Substitutions in a minibinder against a Lactobacillus HNH endonuclease

The target is a NUMOD4 motif-containing HNH endonuclease from Lactobacillus.

Target sequence: MNENKCPYCYEVAEEHWKPIIGFEGLYEISDLGRVKSLSRYVKSKANSKMKIPERILKTGKNKCGYASVVLMKNNKRHNKLVHRLVAEAFINNPENYAVVNHIDGNKQNNNVSNLEWCSASYNIKHAYLTGLNKKIKAVIQLDLTGKIIRKYNSVRETEQYGYQSSGVSEACNGLKTNHIYRGFIWRFDNAI

Starting binder: SREEKMENLIDKYAKALDSAKTPDDLLDFFDDLDDDDDFDDDDDDDFDDLVKDLLGIVLDVIVFKFDEDVADKFFNKNKKKIAKIINN

Structure prediction before any mutation:
């Protein structure tokens, strides 16, 4: 049993578990995207019962970037997608949508709060727009005393002022000492 | 413009994915991706991201409409095409 307690957290995060349909008594899925193998008794070669303890399964990552897990039933391997297991267990689907979207665009974040049922068309558009938002980040140029010189709507806009986008981006990402490029400090403006 | 081409491509593939009834309906979808030379530049990260997202959505759709075994069979059957589209 895993309990997440942080000495600086004022709330204890609860994790809820439900049986995985078709694997009742064998596996459960949590609303945080964890899969556990349940404890069970099995026969040993000595005609005695041996308790196999419960454990949290490690997830894999498929070529599409989705977290996956292999479940065993009747000596067969069943490859399951974690985001679908979470959504099927914890999120009603009255519209009978086929696709489960990662709201923040992170295919490894399978917290139930990050998942929603949607159409394929919505998911494609959301994924594309999320990718555009990652690429279009506002930028602040500061002098070495920290005074704002200029704000830019994007790294690319700085090219109109004679800077190279790669140099600005590297400075913003902290790939340079003190975020410095061409005598200025560069930061992403995390305000919208 | 490049943005208009991308939006048209997204709309085209969104409709195809929403209307697919069998895994075989999605084979022509992959053939269309492989033949779209206008977007297969070495430096076109937007297209590579789109293709990966589309393949993930295809996986979701097949699992929903059928099951994981059908999805595994489909992806194994088309392993060469998929590897060519994603990685090469």
């Amino acid at each position: 049993m895993n309990e997440n307690k942080c000495p600086y957290c004022y709330e204890v995060a609860e994790e809820h578990w439900k049986p995985i349909i078709g694997f009742e008594g064998l596996y459960e899925i949590s609303d945080l995207g964890r899969v556990k193998s349940l404890s069970r008794y099995v026969k040993s070669k000595a005609n005695s019962k041996m308790k196999i303890p419960e454990r949290i399964l490690k997830t894999g990552k498929n070529k599409c970037g989705y977290a996956s897990v292999v479940l065993m039933k009747n000596n067969k391997r069943h490859n399951k997608l974690v985001h679908r297991l979470v959504a099927e267990a914890f999120i009603n689907n009255p519209e009978n949508y086929a696709v489960v979207n990662h709201i923040d665009g992170n295919k490894q974040n399978n917290n139930v709060s990050n998942l929603e049922w949607c159409s394929a068309s919505y998911n494609i558009k959301h994924a594309y727009l999320t990718g555009l938002n990652k690429k279009i980040k506002a930028v602040i140029q500061l002098d070495l005393t920290g005074k704002i010189i200029r704000k830019y709507n994007s790294v690319r806009e700085t090219e109109q002022y004679g800077y190279q986008s790669s140099g600005v981006s590297e400075a913003c990402n902290g790939l340079k000492t003190n975020h410095i490029y061409r005598g200025f400090i560069w930061r992403f403006d995390n305000a919208i | 413009s490049r943005e208009e081409k991308m939006e048209n491509l997204i709309d085209k593939y969104a409709k195809a994915l929403d209307s697919a009834k069998t895994p075989d309906d999605l084979l022509d979808f992959f053939d269309d991706l492989d033949d779209d030379d206008d977007f297969d530049d070495d430096d076109d990260d937007d297209f590579d991201d789109l293709v990966k997202d589309l393949l993930g959505i295809v996986l979701d759709v097949i699992v929903f409409k059928f099951d994981e075994d059908v999805a595994d069979k489909f992806f194994n059957k088309n392993k060469k095409k998929i590897a060519k589209i994603i990685n090469n």

Nothing here is measured; every structure and outcome is a prediction.

1. True or false: leucines in place of Lys52 and Ile57 raise affinity? On binder helix 3, Lys52 grazes target Lys107, while Ile57 rests against target Ala120, Asn123 and Ile124. False; predicted affinity falls sharply, and the starting design remains the current lead. Leu57 adds target Val99, but binder Asp60 stops packing against target His83, so the different branching may disturb the neighboring fit.

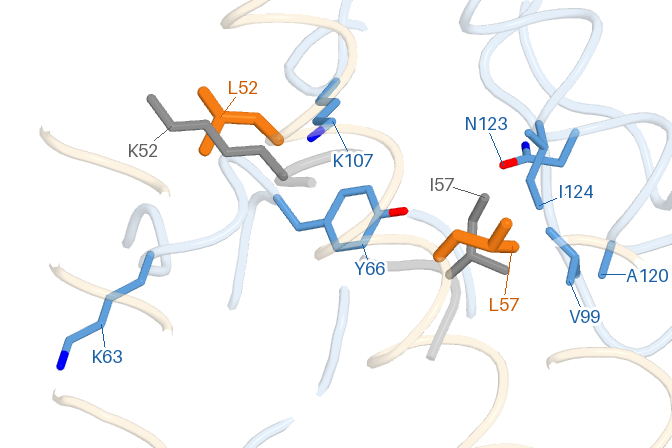
Leu52 and Leu57 near target Lys107 and Asn123, with old side chains gray, new ones orange and target residues blue. The close-ups each come from a single predicted structure, whose polar contacts are dashed; the text goes by what most predictions agree on, which may be fewer bonds.

2. Is binding better, worse or the same with phenylalanine in place of Gly56 and serine in place of Val63? Gly56's backbone hydrogen-bonds to target Tyr66, and Val63 touches target Arg84. Much worse, by prediction. No reliable binding arrangement emerges, perhaps because a ring cannot fit where the backbone approaches so closely.

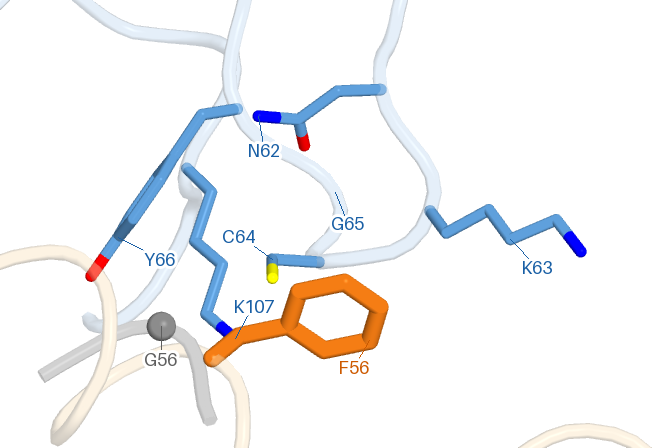
Phe56 overlaid on the earlier pose, near target Cys64 and Tyr66.

3. Do tyrosine in place of Lys52 and leucine in place of Gly56 improve affinity? The originals meet target Lys107, lightly, and Tyr66. No, expected affinity is far poorer. The binder's placement is again uncertain, and both such variants enlarge Gly56, which suggests crowding.

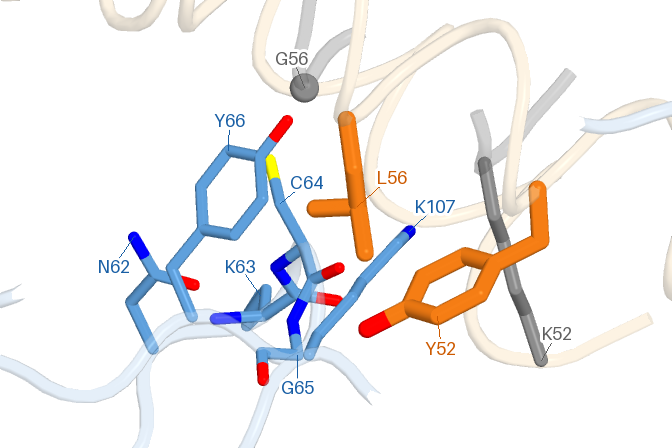
Tyr52 and Leu56 overlaid on the earlier pose, near target Tyr66 and Lys107.

4. Would skipping threonine in place of Ile57, which touches target Ala120, Asn123 and Ile124, mean missing a better binder? Yes, it is predicted to bind better and becomes the current lead. Thr57 still contacts Ala120 and Ile124 and now hydrogen-bonds to Asn123, while binder Ile86 gains target Lys63. Threonine keeps isoleucine's branching near the backbone, and its hydroxyl probably suits the target's amide.

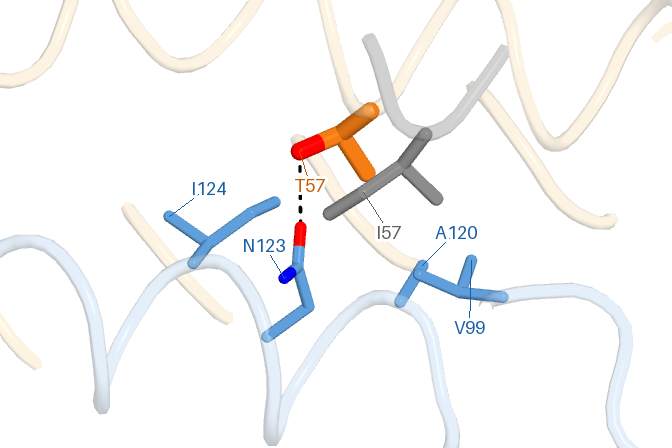
Thr57 with target Val99, Ala120, Asn123 and Ile124.

5. Is the binder poorer with tryptophan in place of Asp60 and arginine in place of Val63? Both originals contact target Arg84, Asp60 through a salt bridge; Asp60 also hydrogen-bonds to target His83 and the Val100 backbone. Yes, far poorer in the prediction. No dependable complex appears, plausibly because Arg84 loses its acidic partner and faces another positive charge.

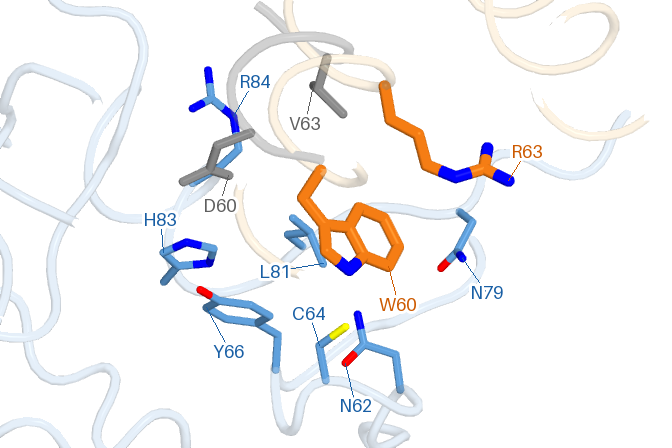
Trp60 and Arg63 with target Tyr66, His83 and Arg84.

6. True or false: tyrosine in place of Leu59, which lies against target Cys64, Tyr66 and Leu81, boosts affinity? False; computed affinity drops steeply. Tyr59 keeps only Leu81, binder Asp60 loses its packing with target His83, and binder Asp49 loses a salt bridge to target Lys135. The ring is probably too bulky for this patch.

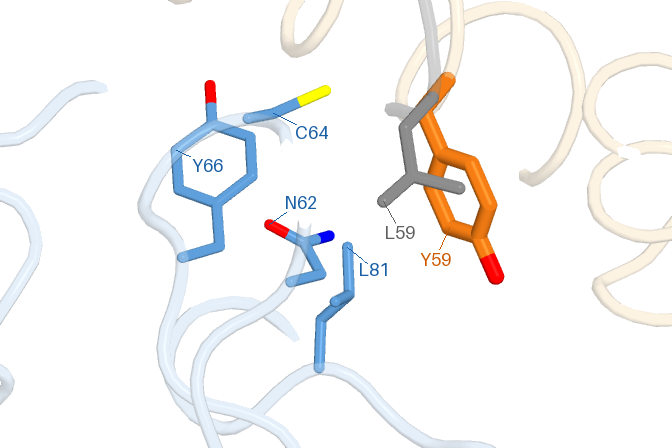
Tyr59 with target Cys64, Tyr66 and Leu81.

7. Is binding better, worse or the same with lysine in place of Glu68 and leucine in place of Phe75? On binder helix 4, Glu68 touches target Asn79 and salt-bridges to target Lys80; Phe75 touches target Cys64. Predicted binding is much worse. The binder cannot be placed reliably. Repulsion from Lys80 is plausible, though losing the ring may also matter.

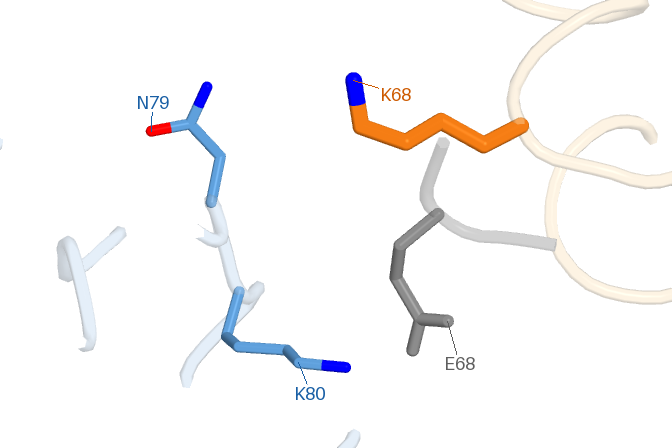
Lys68 with target Asn79 and Lys80.

8. Do glutamate in place of Asp60 and alanine in place of Val63 improve affinity? Both originals meet target Arg84, and Asp60 also holds target His83, Val99 and Val100. No, modelled affinity is far poorer. Glu60 keeps the salt bridge but loses His83, and Ala63 has no lasting contact. Binder Gly56 and Leu59 release target Tyr66, and Leu59 also leaves target Leu81, suggesting that the helix shifts.

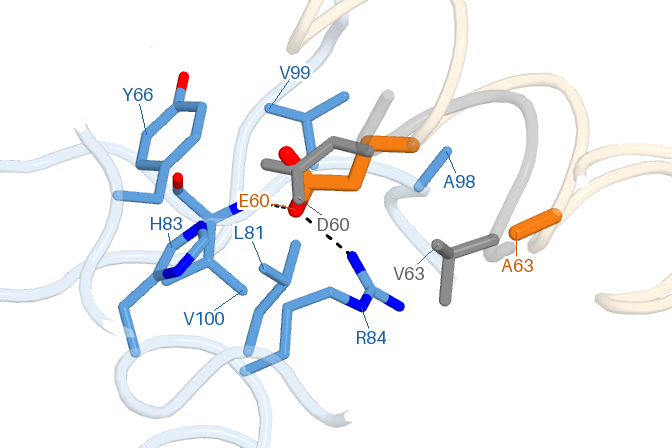
Glu60 and Ala63 with target His83, Arg84 and Val100.

9. Would skipping isoleucine in place of Gly56 and methionine in place of Val63 mean missing a better binder? The originals contact target Tyr66 and Arg84, respectively. No, predicted binding declines greatly. Ile56 reaches target Cys64, Tyr66 and Leu81, but Met63 only brushes target Asn79, and binder Asp60 loses its hydrogen bond to target Val100. Added bulk may lever the helix away.

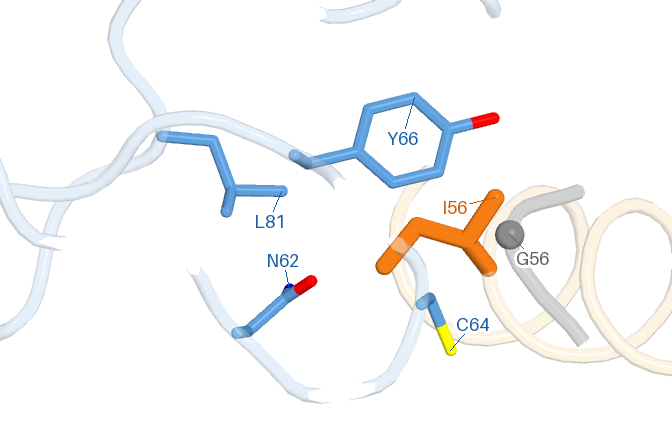
Ile56 with target Cys64, Tyr66 and Leu81.

10. Is the binder poorer with serine in place of Met6 and aspartate in place of Glu7? On binder helix 1, Met6 leans on target Tyr128, while Glu7 has no regular partner. Yes, it is predicted to be much poorer. Ser6 still meets Tyr128, Asp7 grazes target Lys125, and binder Asp49 loses its bridge to target Lys135. Small, polar serine probably covers the ring less well.

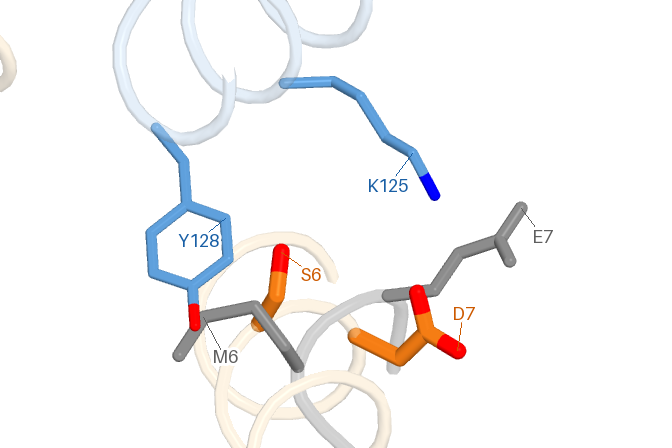
Ser6 and Asp7 with target Lys125 and Tyr128.

11. True or false: leucine in place of Met6 and glutamine in place of Ile10 raise affinity? Met6 touches target Tyr128, and Ile10 touches target Ile124 and Lys125. False; expected affinity goes down. Leu6 retains Tyr128, while Gln10 trades Lys125 for Tyr128. A polar amide may suit this largely nonpolar surface less well.

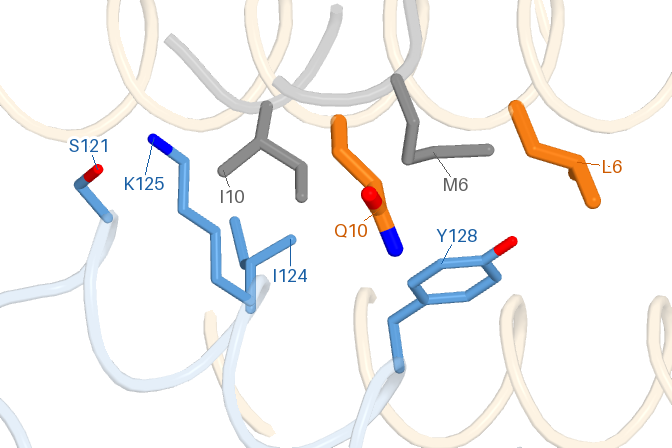
Leu6 and Gln10 with target Ile124, Lys125 and Tyr128.

12. Is binding better, worse or the same with glycine in place of Ala14 and alanine in place of Val58? Ala14 touches target Ser121; Val58 has no consistent target contact. Better, by prediction, and both substitutions join the current lead. The backbones of binder Gly14 and Lys15 now hydrogen-bond to Ser121, and binder Asp18 reaches target Ala120. Smaller side chains may let helix 1 settle closer, although Ala58 itself stays off the interface.

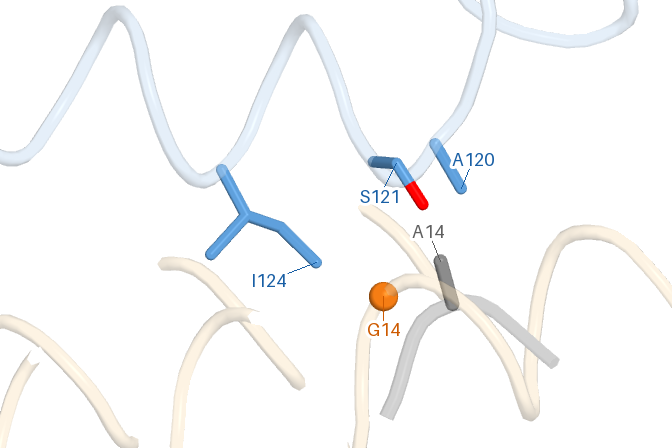
Gly14 with target Ala120, Ser121 and Ile124.

13. Do phenylalanine in place of Glu3 and asparagine in place of Ser19 improve affinity? Neither original steadily touches the target. No, computed affinity is about equal, so the current lead stands. Phe3 reaches target Tyr128 and Leu132, while Asn19 finds no partner. The added packing may be too peripheral to help.

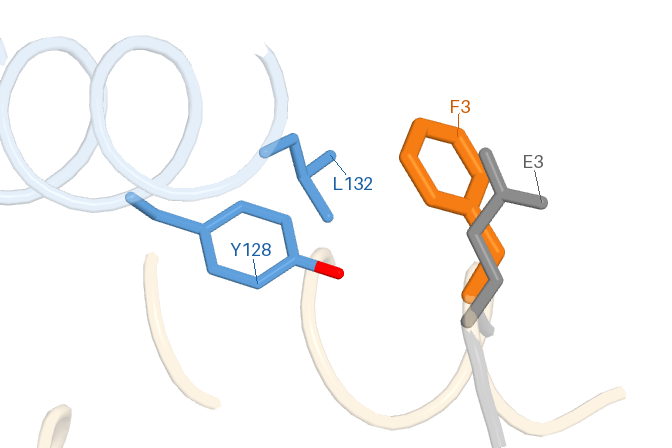
Phe3 with target Tyr128 and Leu132.

14. Would skipping glutamine in place of Lys52, which skims target Lys63, Cys64 and Lys107, mean missing a better binder? No, predicted binding is about the same, and lysine stays. Gln52 makes the same glancing contacts, so charge here seems to matter little.

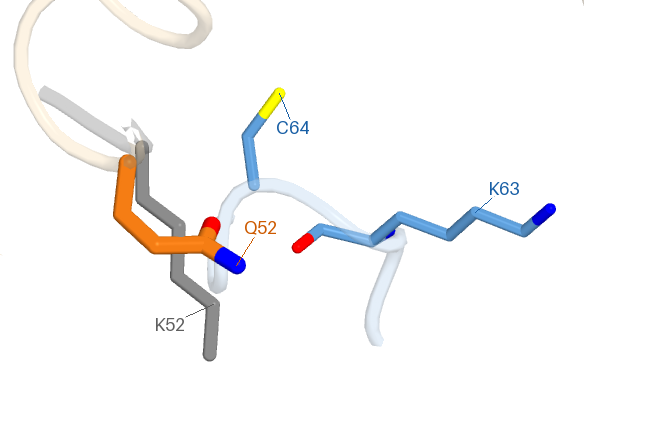
Gln52 with target Lys63 and Cys64.

15. Is the binder poorer with valine in place of Leu50 and glutamate in place of Asp60? Leu50 grazes target Ile124; Asp60 engages target His83, Arg84, Val99 and Val100. No, it is predicted to be about equivalent, and the current lead stays. Val50 meets target Tyr128. Glu60 keeps all of aspartate's partners and hydrogen-bonds to target Tyr66, which binder Gly56 releases. The longer acid can apparently fit, so round 8 may reflect Ala63 or the different surrounding sequence.

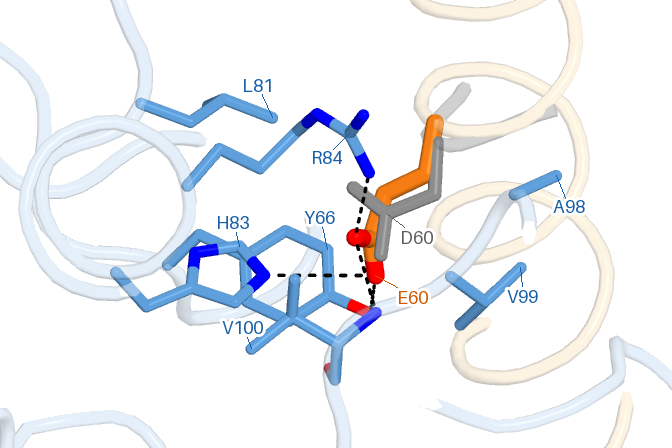
Glu60 with target Tyr66, His83, Arg84 and Val100.

16. True or false: leucine in place of Phe30 and arginine in place of Ile86 boost affinity? Phe30, on binder helix 2, lies off the interface; Ile86, on helix 4, touches target Lys63. True, predicted affinity goes up, and both are kept. Arg86 still meets Lys63, and Leu30 makes no lasting target contact. Binder Lys52 settles against target Cys64, and binder Glu68 leaves target His78 to pack against target Lys80. These contacts do not clearly explain the gain.

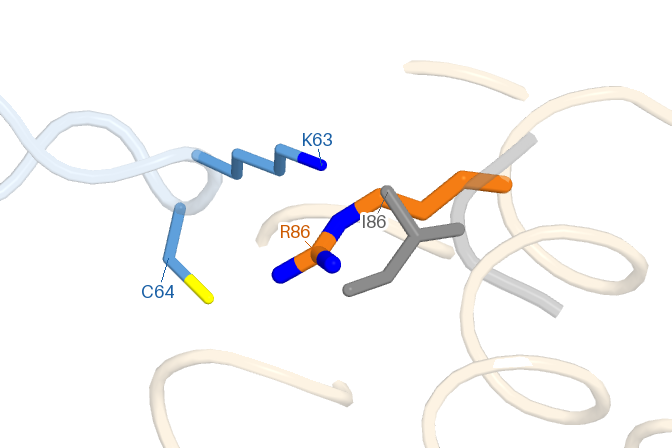
Arg86 with target Lys63 and Cys64.

The best design comes from round 16 and is predicted to bind far better than the start. It carries Gly14, Leu30, Thr57, Ala58 and Arg86.

Final binder: SREEKMENLIDKYGKALDSAKTPDDLLDFLDDLDDDDDFDDDDDDDFDDLVKDLLGTALDVIVFKFDEDVADKFFNKNKKKIAKIRNN

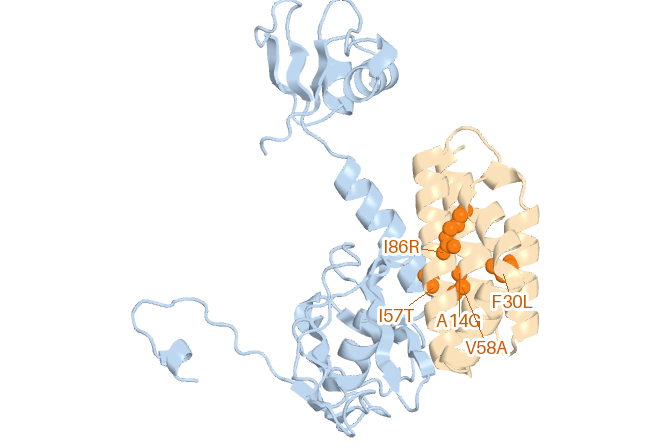
The final complex, with the target pale blue, the binder pale orange and side chains that differ from the start as orange spheres.

The predictions favor an interface centered on binder helix 3: an acid at 60 for target His83, Arg84 and the Val100 backbone, flanked by glycine at 56, leucine at 59 and valine at 63. Threonine at 57, bonding to target Asn123, is the only gain traced to a single substitution. On helix 1, they favor nonpolar residues at 6 and 10 against target Ile124 and Tyr128, and glycine at 14 beside target Ser121, tested only together with Ala58. On helix 4, they favor an acid at 68 for target Lys80, and Arg86 when paired with Leu30.

The changes to avoid, judged mostly from paired substitutions, are bulk at binder position 56, tyrosine at 59, polar residues at 6 or 10, replacing Val63, and removing the acids that face target Arg84 and Lys80.